# Substitutions in an antibody Fv against the XerC core-binding domain

The target is the core-binding (CB) domain of tyrosine recombinase XerC from Bifidobacterium longum subsp. infantis.

Target sequence: TQFDGDIDSFVSYLKSNRGLSANTLKAYRADLTACLHLFELRGVTDLNEITLDDLRSWMAVESRDHARSSMARKTVAVRGFFAWAY

Starting Fv, with heavy chain (HC) and light chain (LC) each numbered sequentially: VH: EVQLVESGGGLVQPGGSLRLSCAASGFTFSKSEMHWVRQAPGKGLEWVAYIDPDIGVTSYADSVKGRFTISADTSKNTAYLQMNSLRAEDTAVYYCARTLETLIGWFFPFLDYWGQGTLVTVSS VL: DIQMTQSPSSLSASVGDRVTITCRASQSIYLNLAWYQQKPGKAPKLLIYSVSTLQSGVPSRFSGSRSGTDFTLTISSLQPEDFATYYCQQSAFSLSLTFGQGTKVEIK

In silico complex, binder last:
């Protein structure tokens, strides 16, 4: 995605500053890639274009195919990314 | 106007159960995240549980995991806290609260509206 | 598991004094810091969120600031209605919330 650089920077930050496991970082990267790809398909070209409704829509769509524990991890990853990027 | 009204508190013996309710109005309940926060007499605030009513994702403080269950009924705009295996240290005023309904509030959950609280006393 | 260390635990000050309350986070929490005011027998009230943004209806004598992982609530000129307990709160990288231990402000 066009946001791969931002994702790389965030994952690198988490590795250096939070000491997360390689498996957790891989999962977060996958979650972020999927989330931001969805927004790209909707025409997003800048992270500042993303709205609360976009994030809630992403959560609702994703929850249809994933267990609640997987959704909890995905939510933490995406919140962390946007909080870091903000 | 946003309102949160807790109910269901009372006196219960150790090992007992209670179910607290948080009736919400004045906002789109299914689009809000809800929290329970408690305060033991003379003590500070302690987070208890979280729910996203739309997707059912929950989280709990370690002190209540396995004993408390948070749930929501979006058709009734109500969140619930089922408290089982109650202990004396669970004695507290229990507040429900919602997160700030903005983009920044989604990134950084802050509690902009709180209920009045309901007292739970666990005593022999 | 980010710890919030709030200080002081209590203080006494006169009307008109400048009062400063500090929270220190054990790790970076970005802008994920809010301040709440609680008066006896009442629910907490959100004062400041995202470090420095005042909630609607909060007097301008309240302000928040950050230096690294140190966060400060300042009351520029203490008023009698500011007698209360103040809490900081964060939720970085989790679905849970963490409150500081609280600071009781008493008026001399």
């Amino acid at each position: 995605t066009q946001f791969d650089g931002d994702i790389d920077s965030f994952v690198s930050y988490l590795k250096s500053n939070r000491g997360l496991s390689a498996n957790t970082l891989k999962a977060y990267r996958a979650d972020l890639t999927a989330c931001l790809h969805l927004f790209e398909l909707r025409g997003v070209t800048d992270l500042n274009e993303i709205t609360l409704d976009d994030l809630r829509s992403w959560m609702a769509v994703e929850s249809r195919d994933h267990a609640r524990s997987s959704m909890a991890r995905k939510t933490v990853a995406v919140r962390g990314f946007f909080a870091w990027a903000y | 106007e946003v309102q949160l009204v807790e109910s269901g508190g009372g006196l219960v013996q150790p090992g007992g159960s209670l179910r607290l309710s948080c009736a919400a109005s004045g906002f789109t309940f299914s689009k809000s995240e809800m929290h329970w926060v408690r305060q033991a007499p003379g003590k500070g605030l302690e987070w208890v549980a979280y729910i996203d009513p739309d997707i059912g994702v929950t989280s709990y403080a370690d002190s209540v995991k396995g004993r408390f269950t948070i749930s929501a009924d979006t058709s009734k705009n109500t969140a619930y806290l089922q408290m089982n295996s109650l202990r004396a240290e669970d004695t507290a005023v229990y507040y429900c609260a919602r997160t700030l309904e903005t983009l920044i509030g989604w990134f950084f959950p802050f509690l902009d509206y709180w209920g009045q609280g309901t007292l739970v006393t666990v005593s022999s | 598991d980010i710890q919030m260390t709030q200080s002081p635990s209590s203080l006494s000050a006169s009307v008109g004094d400048r009062v400063t309350i500090t929270c220190r986070a054990s790790q970076s929490i970005y802008l994920n810091l809010a301040w709440y005011q609680q008066k006896p027998g009442k629910a907490p009230k959100l004062l400041i969120y995202s470090v420095s943004t005042l909630q609607s209806g909060v007097p301008s004598r309240f302000s928040g600031s950050r230096s690294g992982t140190d966060f400060t609530l300042t009351i520029s000129s203490l008023q009698p209605e500011d007698f209360a307990t103040y809490y900081c709160q964060q939720s970085a990288f989790s679905l849970s919330l963490t409150f500081g231990q609280g600071t009781k402000v008493e008026i001399k």

Every binding outcome here is judged from the interface of a predicted structure, so both structures and outcomes are computed, not measured.

1. The first candidate carries LC S94→V, at a CDR-L3 serine that just grazes target V76. Predicted affinity falls, so the starting design remains the template, the best design so far. Valine gets no better hold on V76, and LC F93 loses contact with target F10. A branched side chain may disturb the loop without burying anything in return.

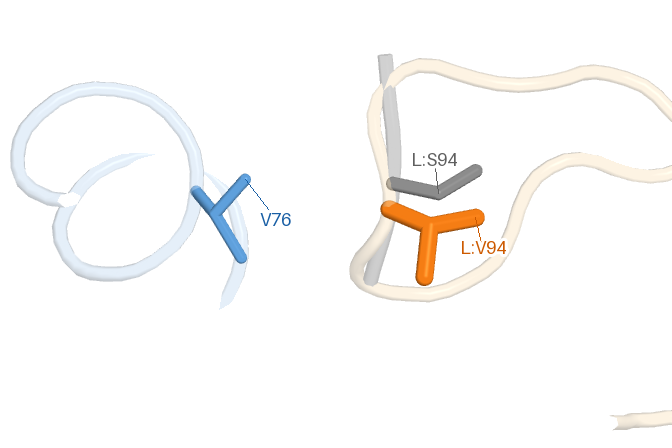
LC S94→V beside target V76, with the old side chain in gray, the new one in orange and the target in blue. Only one of the repeated predictions is pictured each time, with dashes for its possible hydrogen bonds; a bond that most other predictions lack is treated as absent in the text.

2. HC F107→W enlarges a CDR-H3 ring that lies against target F82, A83 and Y86. The substitution is predicted to be damaging. Tryptophan meets the same residues, while HC L103 slips off target T51. The extra bulk finds no new partner, which suggests that this patch has little room for a larger ring.

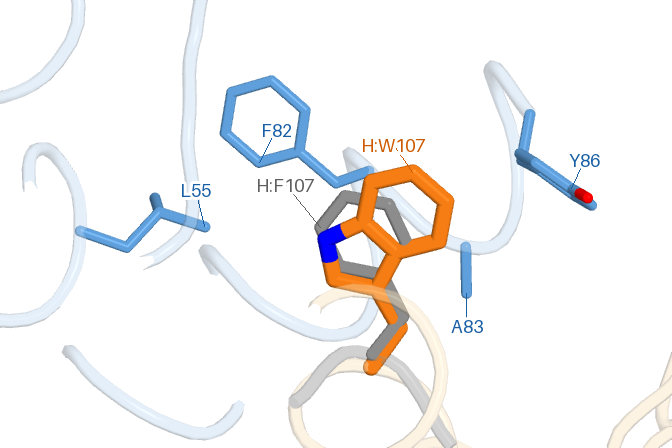
HC F107→W with target L55, F82, A83 and Y86.

3. In CDR-L1, LC Q27→D replaces a glutamine that rests against target R18 and hydrogen-bonds to it. Predicted affinity holds about level, and the template is kept. The shorter aspartate only brushes target N17 and R18, forming no salt bridge. Either the original hydrogen bond is worth little, or a loose attraction to the arginine makes up for it.

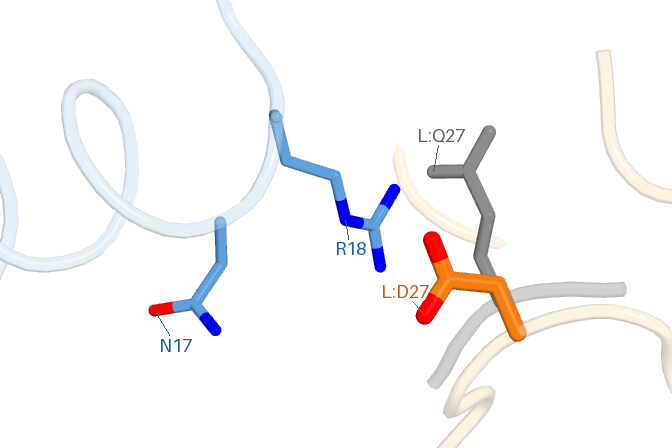
LC Q27→D next to target N17 and R18.

4. HC W106→I alters the CDR-H3 tryptophan that sits among target L52, L55, M59, V78 and R79, with a backbone hydrogen bond to R79. Predicted affinity falls. Isoleucine keeps that bond, but its side chain reaches only L52. Polar contacts shift elsewhere, including a new salt bridge from HC E33 to target R56, yet they apparently cannot replace the broad hydrophobic surface of the indole.

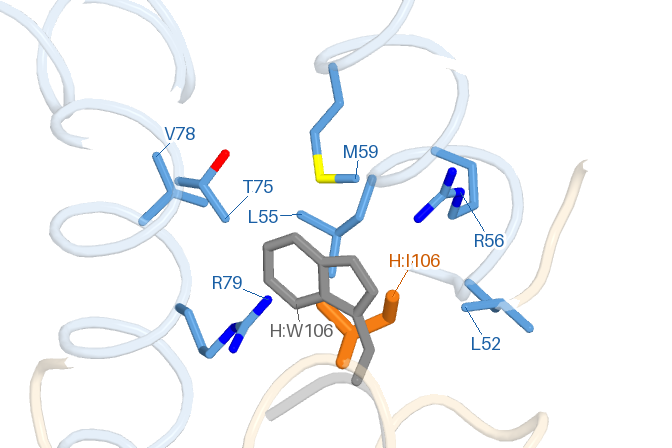
HC W106→I among target L52, L55, M59, V78 and R79.

5. LC F93→D puts an acid in place of a CDR-L3 ring that contacts target F10, L14, R18 and G80. The change is predicted to be tolerated, though it is not carried forward. Aspartate gives up those contacts and merely skims target V76, while neighbouring LC S94 gains packing and a backbone hydrogen bond with target R79. That new arrangement may offset the missing ring.

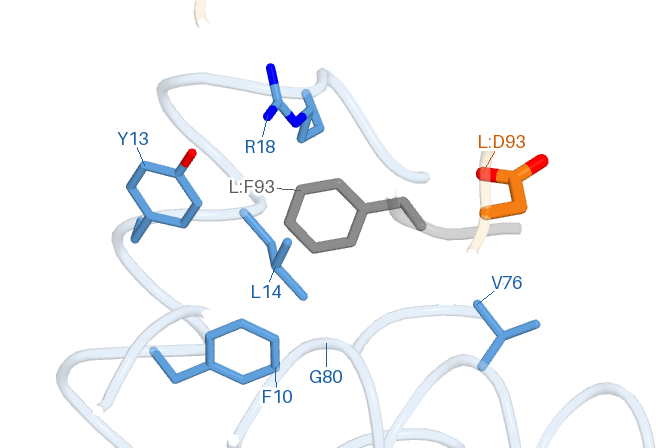
LC F93→D with target F10, L14, R18, V76 and G80.

6. LC F93→K places a positive charge at the same position, again removing the ring from target F10, L14, R18 and G80. Here predicted affinity falls. Lysine makes only glancing contact with target L20 and V76, LC S94 gains nothing, and LC Q27 loses its hydrogen bond to R18. A salt bridge appears between HC E33 and target R56, but the lost packing seems inadequately repaid, and a cation probably sits poorly near the target's arginines.

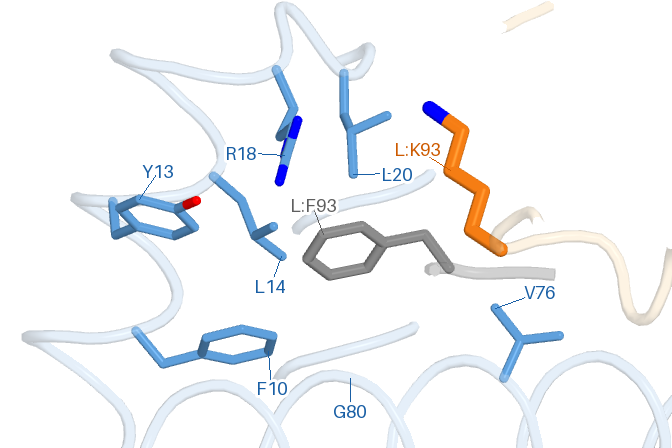
LC F93→K with target F10, L14, R18, L20 and V76.

7. HC Y50→D changes a CDR-H2 tyrosine at the very edge of contact with target R79. This is predicted to be damaging. Aspartate makes no steady contact with the target. HC D54 gains a salt bridge to target R56, but HC K31 loses its backbone hydrogen bond there, and LC L95 leaves target A72. The tyrosine may matter mostly as a support for the surrounding loops.

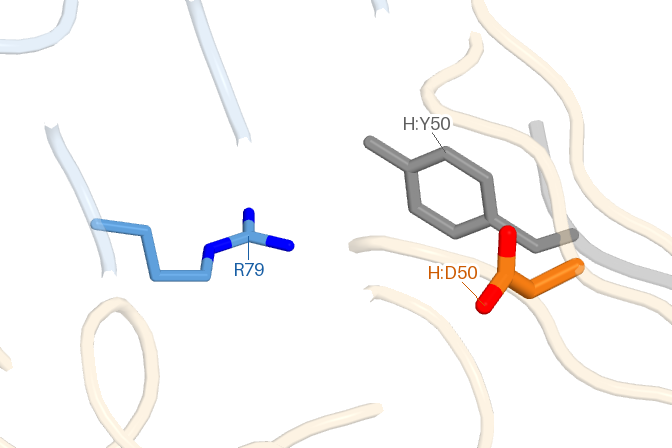
HC Y50→D and target R79.

8. LC L95→S shortens a CDR-L3 leucine that lies along a target helix at A72, T75 and V76. The candidate's predicted affinity falls. Serine retains just a faint contact with V76. The likely cause is lost hydrophobic packing, since a small polar side chain cannot cover the methyl groups on this face of the helix.

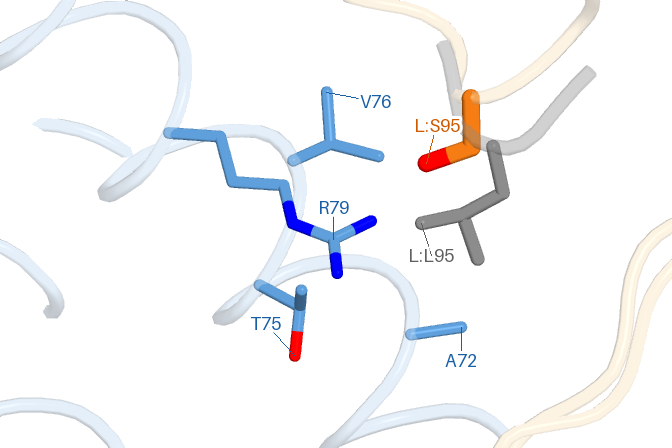
LC L95→S alongside target A72, T75, V76 and R79.

9. HC D52→N neutralizes a CDR-H2 aspartate that lightly brushes target M59. Predicted affinity rises, and this candidate becomes the template. Asparagine touches M59 just as lightly, but HC E101 in CDR-H3 now forms a salt bridge with target R56. The benefit is probably indirect, perhaps because removing a charge lets nearby loops settle differently; the local contacts do not explain it.

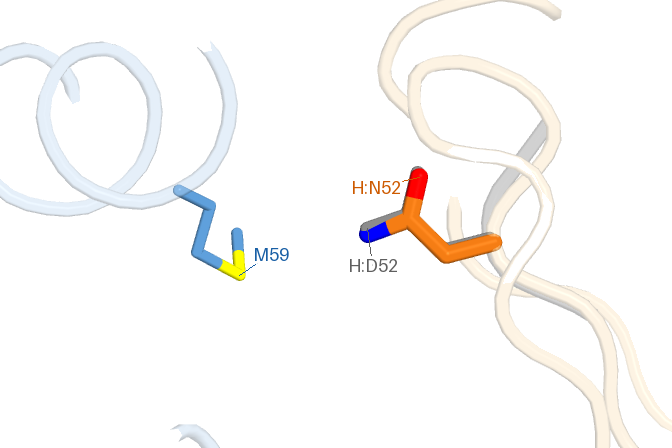
HC D52→N near target M59.

10. LC S94→F introduces a ring where the template's serine only skims target V76 and R79. Predicted affinity falls sharply. Phenylalanine does settle against V76, but the salt bridge from HC E101 to target R56 disappears, as do HC P109's contact with R79 and LC S28's backbone hydrogen bond to target R18. Taken with the valine result, this suggests that the position needs to stay small or polar for the other loops to seat well.

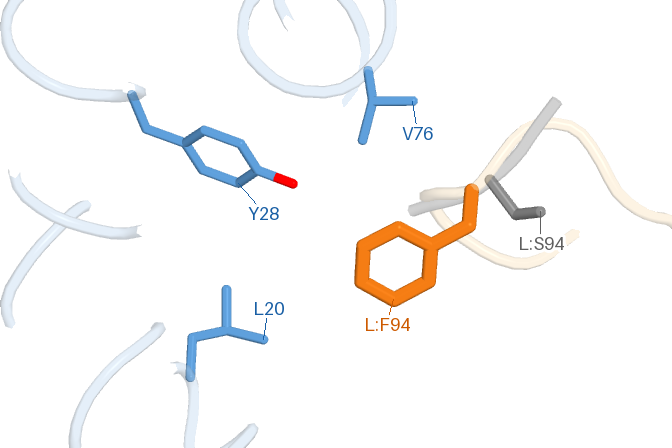
LC S94→F with target L20, Y28 and V76.

11. HC W106→Y puts a smaller aromatic where tryptophan now contacts target L52, L55, W58, M59, V78 and R79. The substitution is predicted to be damaging. Tyrosine holds on to L52, L55 and R79, along with the backbone hydrogen bond, but loses W58, M59 and V78. Like isoleucine, it seems unable to fill the hydrophobic site that the fused rings span.

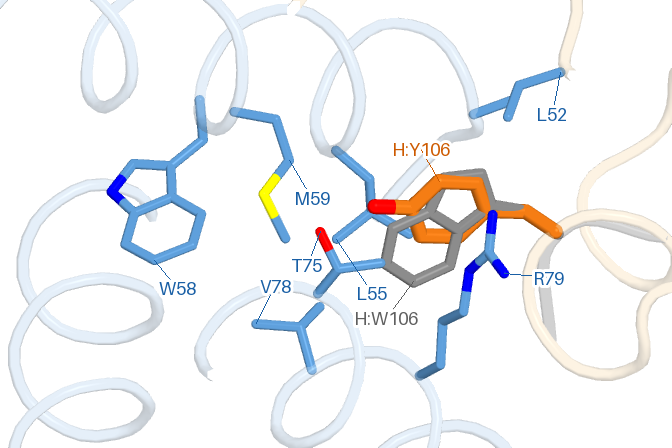
HC W106→Y among target L52, L55, W58, M59, V78 and R79.

12. LC Y30→L replaces a CDR-L1 tyrosine that, in the current template, leans on target Y86 and hydrogen-bonds to its backbone. The change is predicted to be advantageous and joins HC N52 in the template. Leucine lies instead against target Y13, A83 and W84, and LC S28 gains a hydrogen bond to Y13. A compact aliphatic side chain plausibly fits this largely nonpolar patch better than the longer phenol.

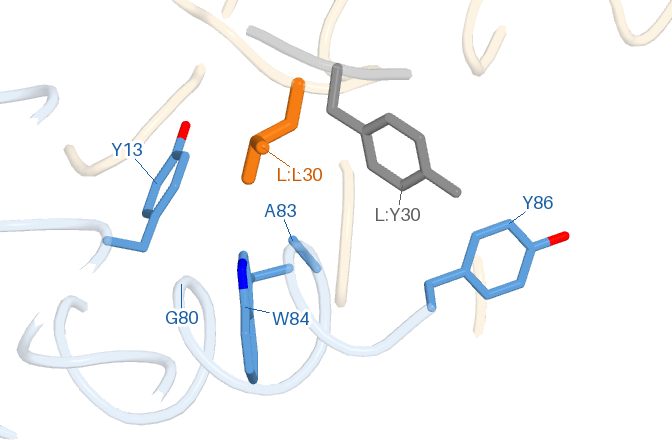
LC Y30→L with target Y13, A83, W84 and Y86.

13. HC P109→R exchanges a CDR-H3 proline that rests on target R79. Predicted affinity falls. The new arginine still contacts R79, but brings its own positive charge close to it. Repulsion is the simplest reading, although losing proline's restraint on the loop could also contribute.

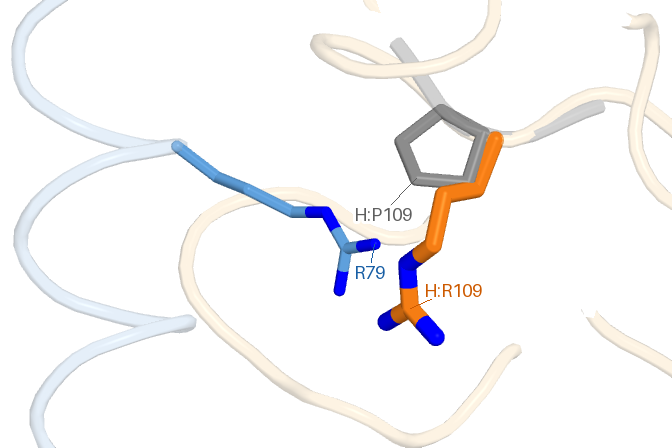
HC P109→R beside target R79.

14. LC L95→T revisits the CDR-L3 leucine, which in this template covers target A72 and V76. It is predicted to be severely damaging. Threonine loses both and scarcely reaches target R79. Although LC F93 picks up target A83, LC L30 loses it, and HC F108 and P109 come away from target Y86 and R79 respectively. As with serine, a short polar residue seems a poor match for this helix, and here the disturbance extends to both chains.

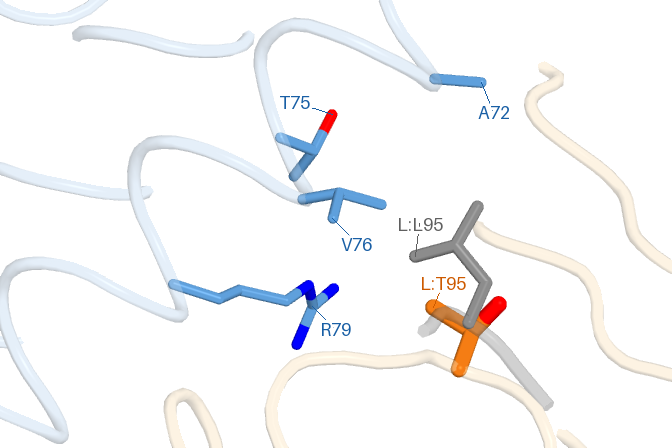
LC L95→T alongside target A72, T75, V76 and R79.

15. LC L31→N swaps a CDR-L1 leucine touching target Y86 for a polar residue of similar size. Predicted affinity is essentially unchanged, and the template keeps its leucine. Asparagine has no lasting contact with the target, and the rest of the interface stays as it was. This contact appears dispensable, perhaps because CDR-H3 also covers Y86.

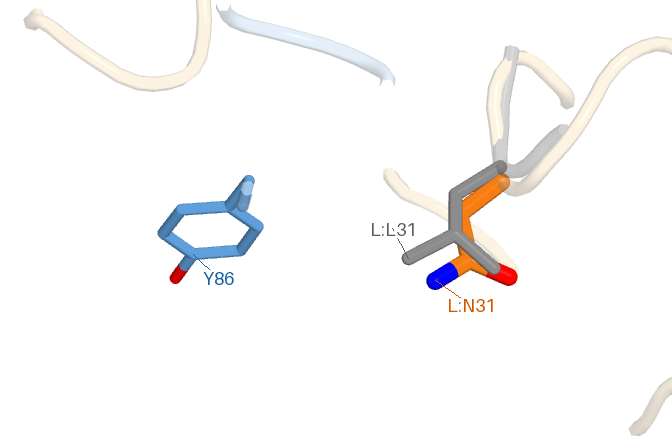
LC L31→N and target Y86.

16. LC F93→S takes the CDR-L3 ring away from target F10, L14, R18 and G80 and leaves a small neutral residue. Predicted affinity falls steeply. Serine only grazes target V76, LC S28 and L30 both lose target Y13, and HC F108 loses target Y86. The ring may help position neighbouring loops. Serine, like lysine, lacks the new contacts between LC S94 and target R79 seen with aspartate, although those two candidates were built on an earlier template.

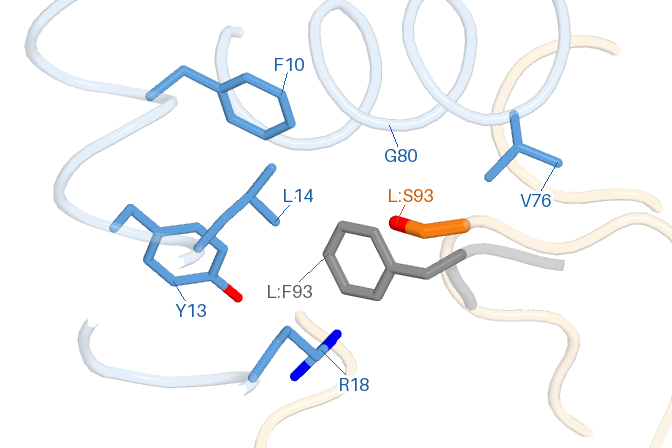
LC F93→S with target F10, Y13, L14, R18, V76 and G80.

17. HC F107→I puts a branched aliphatic residue in place of the CDR-H3 ring that contacts target F82, A83 and Y86. Predicted affinity rises, and the substitution enters the template. Isoleucine keeps F82 and A83 while giving up Y86, and HC L103 loses target T51. No new contact explains the gain, but since tryptophan was unfavorable here, a smaller hydrophobic residue may fit against the helix with less strain.

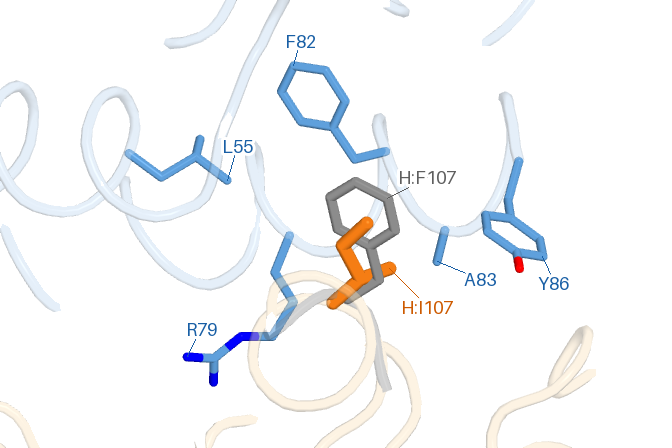
HC F107→I with target F82, A83 and Y86.

18. HC L103→K adds a charge at a CDR-H3 leucine that contacts target L52. The substitution is predicted to be tolerated, and the template stays as it is. Lysine lies against target I50 and hydrogen-bonds to the backbone of target L47 and I50. HC E101 regains a salt bridge with target R56, while HC G56 loses a backbone hydrogen bond to target R68. The gains and losses seem roughly to cancel.

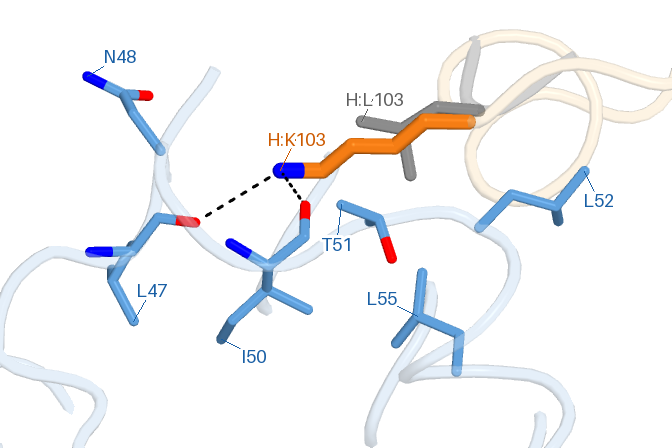
HC L103→K near target L47, I50, T51 and L52.

The best design overall is candidate 17, which combines HC D52→N, LC Y30→L and HC F107→I. Its predicted affinity is far above that of the starting Fv, and its interface is modelled with confidence.

Final sequence: VH: EVQLVESGGGLVQPGGSLRLSCAASGFTFSKSEMHWVRQAPGKGLEWVAYINPDIGVTSYADSVKGRFTISADTSKNTAYLQMNSLRAEDTAVYYCARTLETLIGWIFPFLDYWGQGTLVTVSS VL: DIQMTQSPSSLSASVGDRVTITCRASQSILLNLAWYQQKPGKAPKLLIYSVSTLQSGVPSRFSGSRSGTDFTLTISSLQPEDFATYYCQQSAFSLSLTFGQGTKVEIK

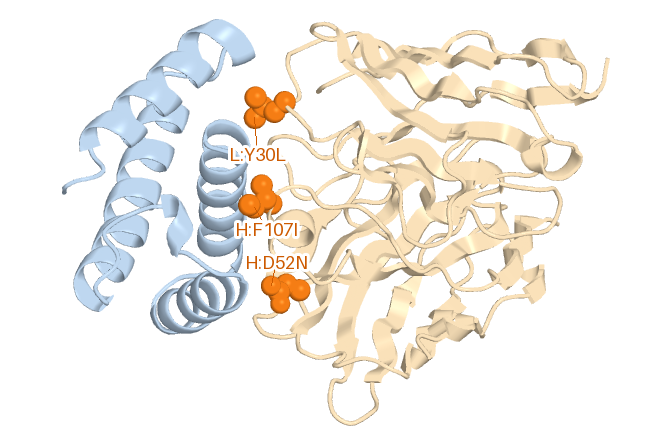
The whole final complex, with the target in pale blue, the binder in pale orange and the side chains changed from the start as orange spheres.

The predictions favor a binder that covers the target's helices with hydrophobic side chains of well-matched size. HC 106 does best as tryptophan, spanning target L52, L55, M59, V78 and R79, and LC 95 as leucine, along target A72, T75 and V76. Phenylalanine at LC 93 covers target F10, L14, R18 and G80; of its replacements, only aspartate is tolerated, apparently through different loop contacts. Around target F82, A83 and W84, compact aliphatic residues are preferred to the aromatics tried, with isoleucine at HC 107 and leucine at LC 30.

Polar contacts in the final model centre on the target's arginines: HC E33 pairs with R79, LC Q27 hydrogen-bonds to R18, and the backbones of HC K31 and G56 engage R56 and R68. Acidic residues are not automatically helpful, however, since HC 52 fares better as asparagine and HC 50 as tyrosine. LC 27, LC 31 and HC 103 each accept the polar or charged replacement tried.

The computed outcomes argue against positive charge at HC 109 or LC 93, serine at LC 93, short polar residues at LC 95 and smaller side chains at HC 106. They also disfavor added hydrophobic bulk at LC 94 or HC 107, even where the larger residue makes contact with the target.